Nanobody mutants against a PemK/MazF family toxin

The target was a type II toxin-antitoxin system PemK/MazF family toxin from Eggerthellaceae: MTASPEPLEVWLCRFRFLDAPEVKKVRPAVILEADEGALVAVAVKVTSHAPRDEPGEFEVADLVRAGLLRRSTVRCSQAIEMPFNDLIRRIGELAPADAAKLADGIREAGIARDA

The starting nanobody, numbered sequentially rather than by an antibody scheme: QVQLQESGGGLVQPGGSLRLSCAASGFIFSHFFMYWVRQAPEKGLEWVSTITGNGFIFYYKDSVKGRFTVSRDNAKNTLYLQMNSLKPEDAAQYYCATTSLEDGERVLYRGQGTQVTVSS

Modelled complex:
């Protein structure tokens, strides 16, 4: 990987399952923060399902800027640590209005402190 | 030389509280994610909590969510774990940890740990 992921970027990521490590799925995720010394990032998942009635879920309004092809929901309640080797490629970034929803969503999900 | 020193463990009754501290040196503390992990007898090392370098993002193992609070003070190079509503299953040696890339491999660094004992 030639560039480090930055906050608010949307990346295609390889997701691994502990109980079936040979099964891998590629899904988009929104980067929250990276540790460049350890080459890991924390991200929240993006899904094509409608928002559930759960804290920290929101629908992306500007799909084109985010690099998303379908109606998409960010699930802020499910932060996950991703090695850089599992970050396949950057597909976009959240528009400012969607970034504001992300900031609210991660606070509502209890994974961010008040600014 | 990465150095991590945990403190604040002790004996508490179920439902009690403890605050663990971890003094860090030998690296640029604010650049690295920090972790709390624990090890009970007859069990492997168990992840408890993660906090990002600037402290803005943090999250927890499900069994401690709502009871434990991780924080860091980057000006003092110190990581904290506030543990409330402690249960017997929380009893363990608690370690603060970080990781770094060494010769292409991610290496875990941890301190000597501090013992948390929960008994009636």
């Amino acid at each position: 990987m030639t560039a480090s992921p930055e906050p608010l970027e949307v990346w295609l990521c390889r997701f691994r399952f502990l109980d079936a490590p040979e099964v891998k799925k590629v899904r988009p995720a929104v980067i929250l923060e990276a540790d460049e010394g350890a080459l890991v990032a924390v991200a929240v998942k993006v899904t094509s399902h409608a928002p559930r009635d759960e804290p920290g879920e929101f629908e992306v309004a500007d799909l084109v800027r985010a690099g998303l092809l379908r109606r998409s929901t960010v699930r802020c309640s499910q932060a996950i640590e991703m090695p850089f080797n599992d970050l396949i490629r950057r597909i976009g970034e959240l528009a400012p209005a969607d970034a504001a929803k992300l900031a609210d969503g991660i606070r509502e999900a209890g994974i961010a402190r008040d600014a | 030389q990465v150095q991590l020193q945990e403190s604040g463990g002790g004996l508490v009754q179920p439902g009690g509280s403890l605050r663990l501290s971890c003094a860090a040196s030998g690296f640029i503390f604010s650049h690295f994610f920090m972790y709390w992990v624990r090890q009970a007898p007859e069990k492997g090392l168990e992840w408890v909590s993660t906090i990002t370098g600037n402290g803005f993002i943090f999250y927890y193992k499900d069994s401690v969510k709502g009871r434990f609070t991780v924080s860091r003070d980057n000006a003092k190079n110190t990581l904290y774990l506030q543990m409330n509503s402690l249960k017997p299953e929380d009893a363990a040696q608690y370690y603060c940890a970080t990781t770094s890339l060494e010769d292409g491999e991610r290496v875990l660094y941890r301190g000597q740990g501090t013992q948390v004992t929960v008994s009636s």

However plausible they look, all the structures and binding effects here were computed, not measured.

1. The first mutant, Y35N, was strongly disfavored by the calculation relative to the starting design, which remained our template. The binder's Tyr35 had rested against the target's Glu81 and formed a hydrogen bond with it. With asparagine there, the nanobody could not be placed reliably on the toxin. Asparagine can donate hydrogen bonds too, but it is much shorter than tyrosine, and it probably could neither reach the carboxylate nor replace the packing of the ring.

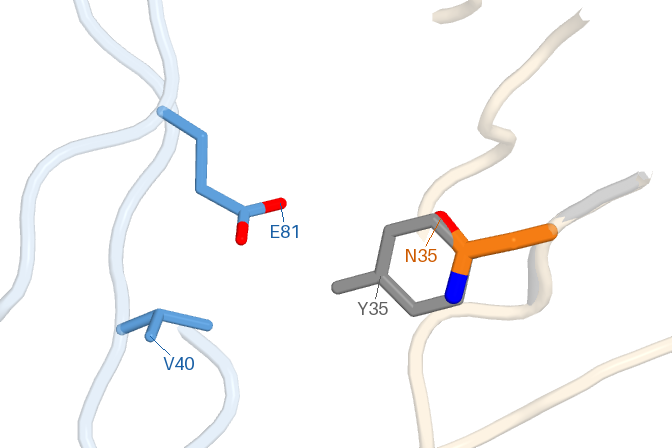
Y35N laid onto the template's pose near target Val40 and Glu81, with the old side chain in gray, the new one in orange and target residues in blue. Each close-up shows one of several predicted models, with close polar atoms joined by dashes; a bond that most other predictions lack is treated as absent in the text.

2. For T52G/S100I, the predicted effect was negative, and we kept the template. The binder's Thr52, in CDR2, had touched and hydrogen-bonded to target Glu33, while Ser100, in CDR3, had only grazed target Gly37 and Ala38. The mutant gave no trustworthy pose. Losing a hydroxyl beside an acidic residue was a plausible cost, but the bulkier isoleucine arrived at the same time, so neither mutation could be blamed alone.

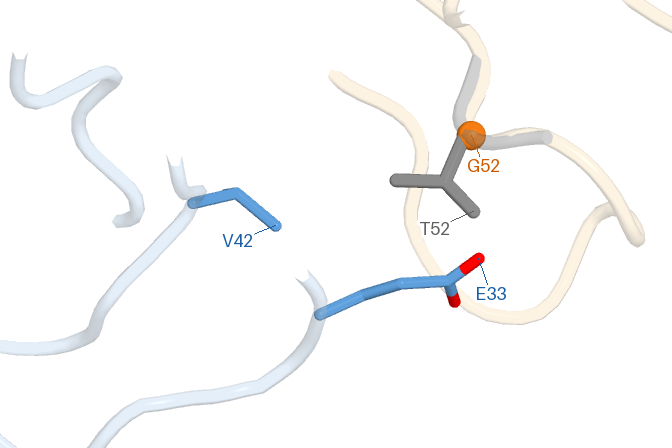
T52G superimposed on the template's pose, beside target Glu33 and Val42.

3. With F32H, the modelled interface improved. Phenylalanine at this CDR1 position had leaned on Gly37 in a target loop, whereas histidine lay against target Asp35 and hydrogen-bonded to it. Elsewhere, binder Phe33 gained contact with target Ala41, and binder Arg106 bonded to the backbone of target Ala38. Histidine likely suited the site because it kept a flat ring while offering a donor to the nearby carboxylate. This mutant became the template.

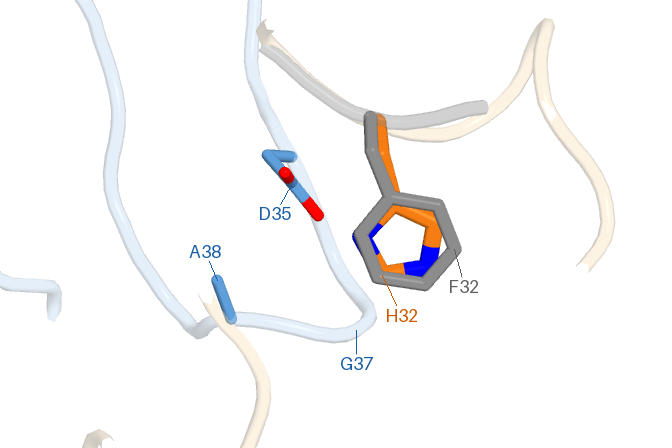
F32H with target Asp35, Gly37 and Ala38.

4. Next door, F33N had a strongly negative predicted effect and was dropped. The binder's Phe33 had covered a broad patch of target strands, made up of Glu33, Ala34, Asp35, Val40, Ala41 and Val42, and its backbone had bonded to Asp35. No dependable complex emerged with asparagine. That backbone bond needs no particular side chain in principle, so the likelier loss was the large ring lying across a partly hydrophobic surface.

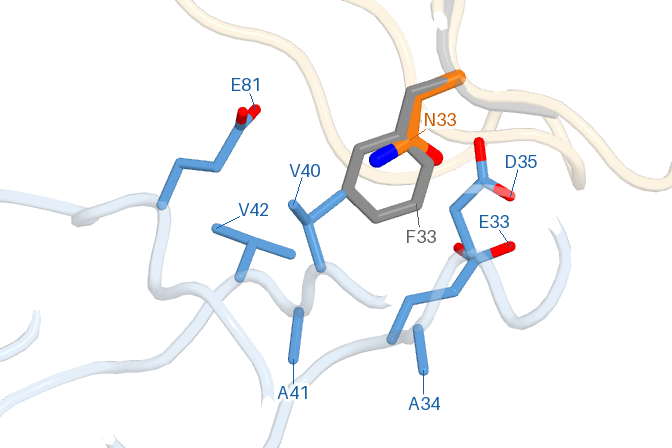
F33N laid onto the template's pose, among target residues including Glu33, Ala34, Asp35, Val40, Ala41 and Val42.

5. I57H made the modelled interface deteriorate sharply, and the template stood. Ile57, in the binder's CDR2, had nestled against the target's Leu32 and Val42, both aliphatic strand residues. With histidine, the nanobody's position became uncertain. A flat, polar ring was presumably a poor match for that greasy patch, in contrast to binder position 32, where the same side chain had found an acidic partner.

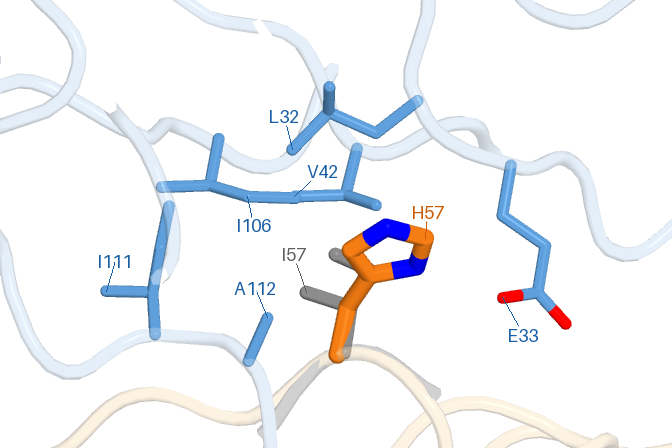
I57H with target Leu32, Glu33, Val42, Ile106, Ile111 and Ala112.

6. The calculation disfavored F58V, so it was not carried forward. The binder's Phe58 had made a main-chain hydrogen bond with the backbone of target Ile111 and had lain along Ile111, Ala112 and Arg113 in that loop. Valine preserved the bond but packed only against Arg113. Binder Tyr59 gained a hydrogen bond to target Glu81, while binder Arg106 lost its bond to target Ala38. The smaller side chain seemed to cover too little of the loop.

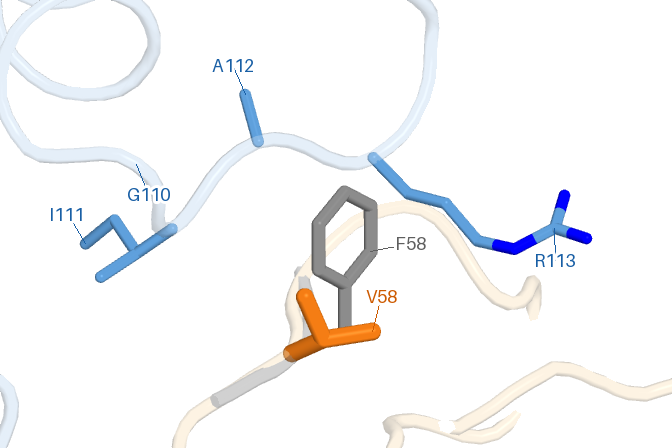
F58V beside the target loop from Gly110 to Arg113.

7. I57G was heavily disfavored by the calculation, leaving the template as it was. Glycine removed the binder side chain that had met target Leu32 and Val42, and no reliable pose was found. It may also have made the CDR2 backbone more flexible. Taken with the histidine mutant, this suggested that the site needed hydrophobic bulk, which neither a polar ring nor an empty space could supply.

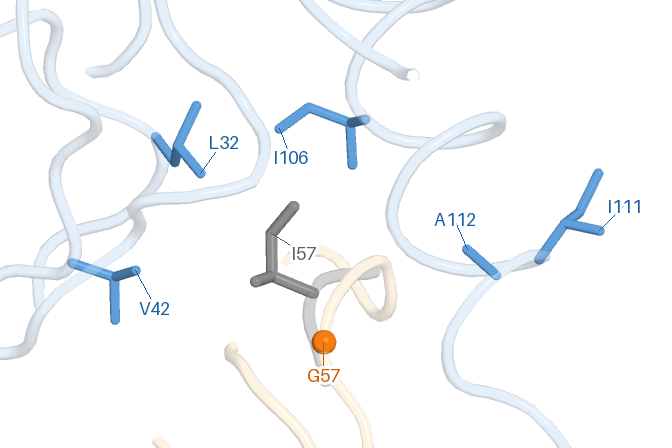
I57G with target Leu32, Val42, Ile106, Ile111 and Ala112.

8. For Y59F, the predicted effect was about neutral, and we retained tyrosine. In the template, binder Tyr59 had touched target Val42. Phenylalanine kept that contact and also reached target Ala79 and Ile111. The hydroxyl therefore appeared dispensable here, and the wider spread of contacts brought no clear computed advantage.

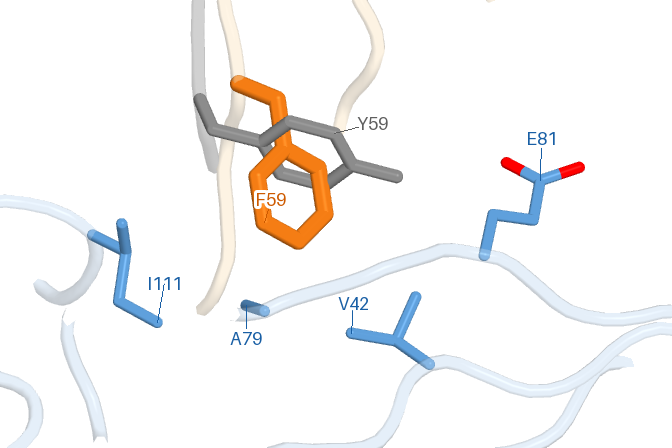
Y59F among target Val42, Ala79, Glu81 and Ile111.

9. In CDR3, L101V was favored by the calculation. The binder's Leu101 had rested on target Leu39. Valine maintained that contact, added target Ala38 and formed a backbone-to-backbone hydrogen bond with target Gly37. A shorter, beta-branched side chain may have let CDR3 settle closer to the target while still giving Leu39 a hydrophobic partner. The template now carried F32H/L101V.

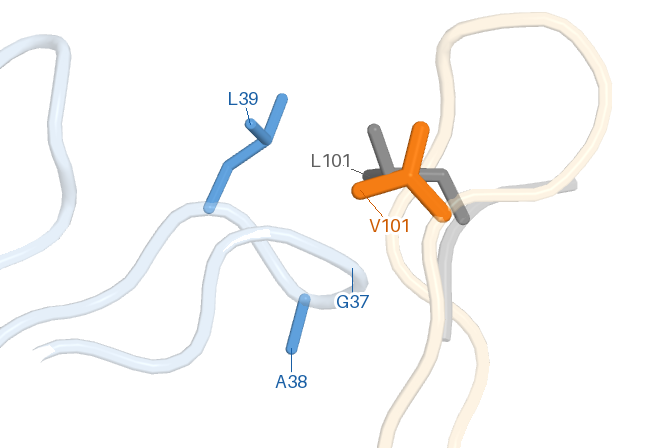
L101V with target Gly37, Ala38 and Leu39.

10. With Y35N/F58M, the modelled interface deteriorated, and neither mutation was kept. Binder Asn35 had no stable target contact, whereas tyrosine had engaged target Glu81. Binder Met58 retained the backbone bond to target Ile111 and the packing on Ala112 and Arg113, but no longer packed against Ile111. Binder residues 52, 54 and 55 gained hydrogen bonds to target Glu33 or Arg113. Against that, binder His32 lost its bond to target Asp35 and its contact with Gly37, and binder Tyr59 lost contact with target Ala79. Y35N had been costly alone, but methionine's share could not be separated out.

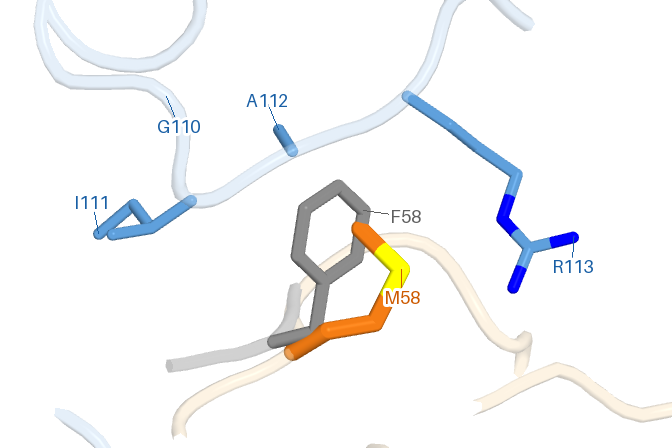
The F58M mutation beside target Gly110, Ile111, Ala112 and Arg113.

11. H32Y had a negative predicted effect, so histidine stayed in the template. Binder His32 had touched target Asp35 and Gly37 and hydrogen-bonded to the aspartate. Tyrosine kept only the Gly37 contact, much like the original phenylalanine. New bonds from binder Thr52 and the Asn54 backbone to target Glu33 did not make up the difference. Tyrosine also carries a donor, but its hydroxyl probably sat too far out to serve Asp35.

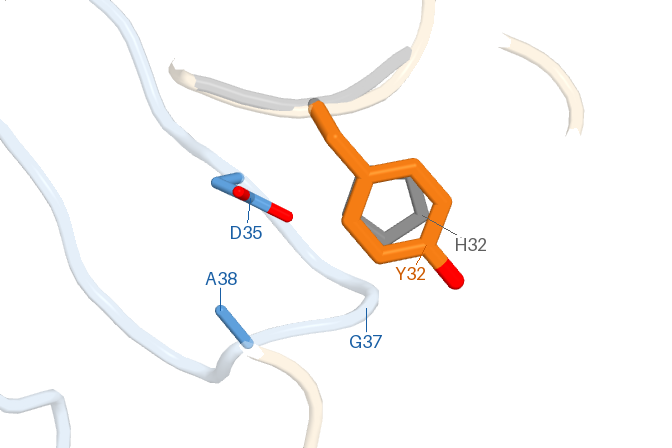
H32Y with target Asp35, Gly37 and Ala38.

12. S100N left the modelled interface essentially unchanged and was not adopted. Like the serine before it, binder Asn100 merely brushed target Gly37 and Ala38. This position seemed to lie at the rim of the interface, where exchanging one small polar side chain for another mattered little.

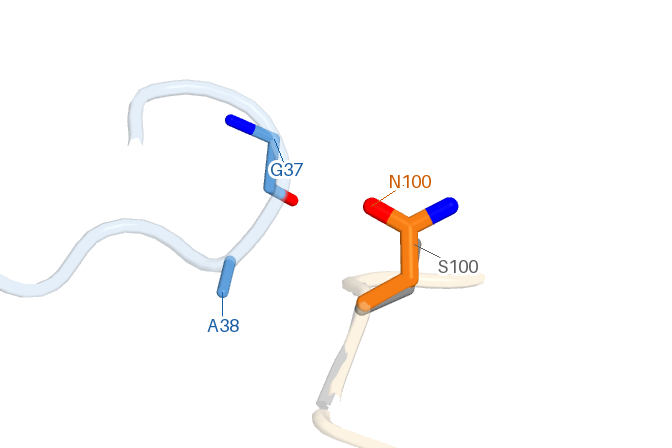
S100N near target Gly37 and Ala38.

13. The predicted effect of I28T/N54S was positive. Binder position 28 made no lasting target contact as either isoleucine or threonine. Binder Asn54 had hydrogen-bonded to target Glu33, and serine did so through its backbone as well as its side chain. Binder Thr52 and the Gly53 backbone also gained bonds to that glutamate, while binder Phe56 traded packing on target Arg113 for Ile106. The compact serine may have let CDR2 wrap its donors around the carboxylate, although neither mutation was tested alone. Both entered the template.

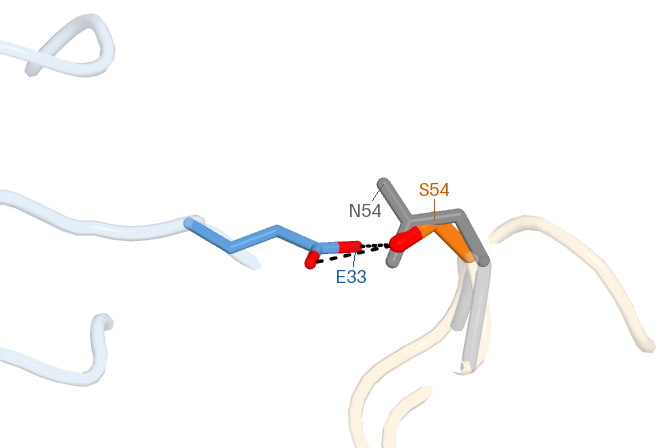
The N54S mutation beside target Glu33.

14. F58W was disfavored by the calculation and set aside. Binder Trp58 kept phenylalanine's backbone bond to target Ile111 and its packing along Ile111, Ala112 and Arg113, and it added a hydrogen bond to the backbone of target Gly110. Binder Phe56, meanwhile, shifted from target Ile106 back to Arg113. The larger ring may have disturbed its neighbors, but the contacts did not clearly explain the result.

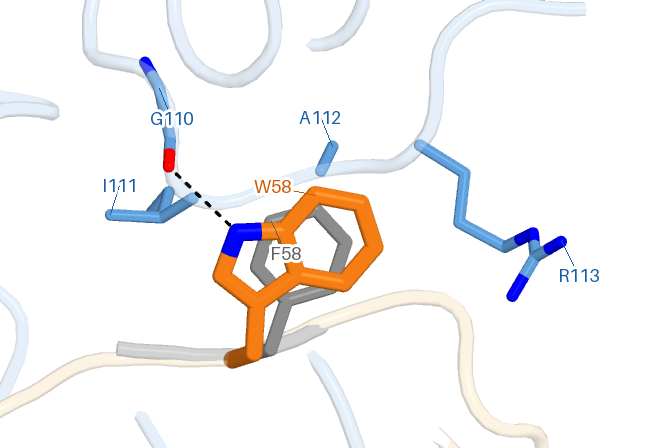
F58W along the target loop from Gly110 to Arg113.

15. F58V, now made on the updated template, again had a negative predicted effect, and phenylalanine stayed. Binder Val58 held the backbone bond and packing with target Ile111 but gave up target Ala112 and Arg113. The backbone of binder Gly55 gained a bond to Arg113. Valine had thus touched a different part of the loop in each template, apparently being too small to span it as phenylalanine did.

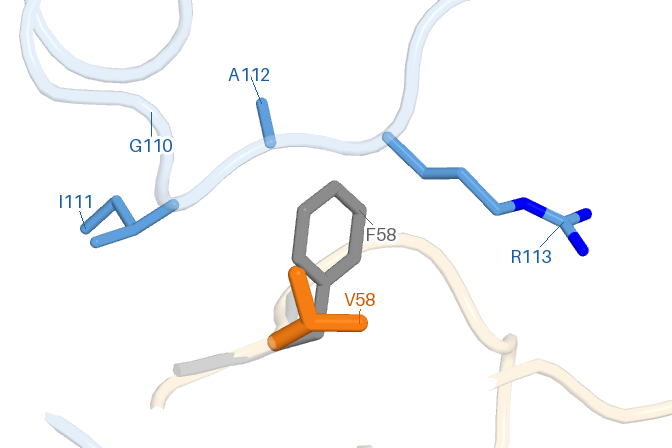
F58V with target Gly110, Ile111, Ala112 and Arg113.

16. Y35N/F56L caused the modelled interface to deteriorate, and the template was retained. Binder position 35 again lost its hold on target Glu81. Binder Leu56 kept the backbone bond with target Arg113 but lacked phenylalanine's packing on target Ile106 and Ala112. Binder His32 lost its bond to target Asp35 and its contact with Gly37, and the salt bridge from binder Arg106 to Glu81 disappeared. New bonds from binder Gly55 to Arg113 and from binder Tyr59 to Glu81 did not compensate. Either missing ring could have contributed.

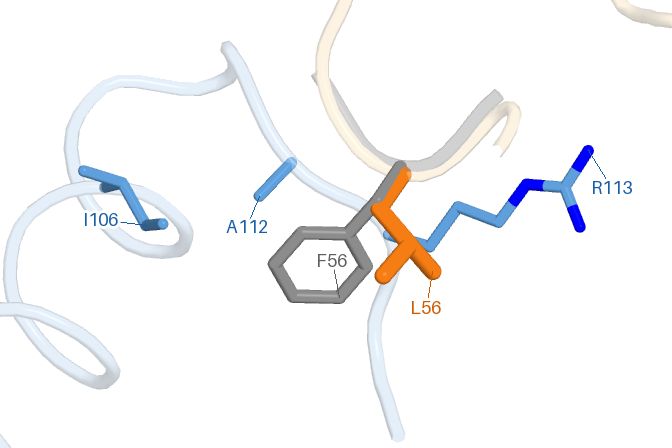
The F56L mutation with target Ile106, Ala112 and Arg113.

The best design overall carried I28T/F32H/N54S/L101V. The calculation favored it strongly over the start, and its interface was predicted with confidence.

Its sequence was: QVQLQESGGGLVQPGGSLRLSCAASGFTFSHHFMYWVRQAPEKGLEWVSTITGSGFIFYYKDSVKGRFTVSRDNAKNTLYLQMNSLKPEDAAQYYCATTSVEDGERVLYRGQGTQVTVSS

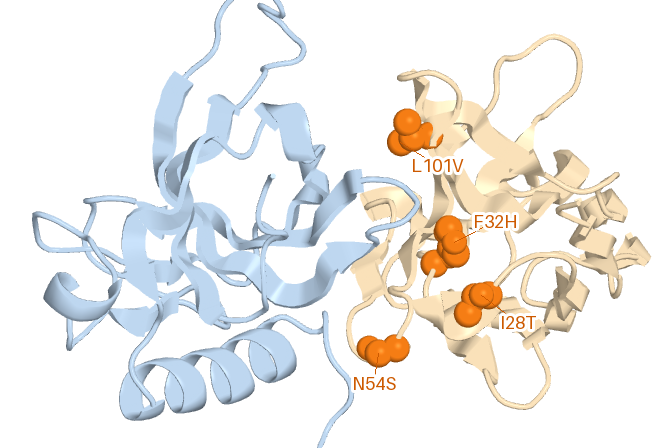
The whole final complex, with the target in pale blue, the binder in pale orange and the side chains that differ from the start as orange spheres.

So what did this target want from a binder? On its hydrophobic surfaces, the predictions favored a broad ring at binder position 33, lying across the target strands, and an aliphatic side chain at 57, against target Leu32 and Val42. Along the target's Ile111 to Arg113 loop, they favored backbone hydrogen bonds supported by phenylalanine at binder position 58 and, less certainly, at 56. Valine was preferred to leucine at binder position 101, beside target Ala38 and Leu39.

Around the target's acidic residues, the predictions favored well-placed donors: binder His32 for Asp35, binder Tyr35 and the positively charged Arg106 for Glu81, and the binder's compact Thr52, Gly53 and Ser54 segment for Glu33. Binder positions 59 and 100 tolerated conservative changes. The binder mutations to avoid, by these calculations, were those that replaced the rings at 33 or 35 with a short polar side chain, made 57 polar or empty, put phenylalanine or tyrosine at 32, or shrank or enlarged Phe58.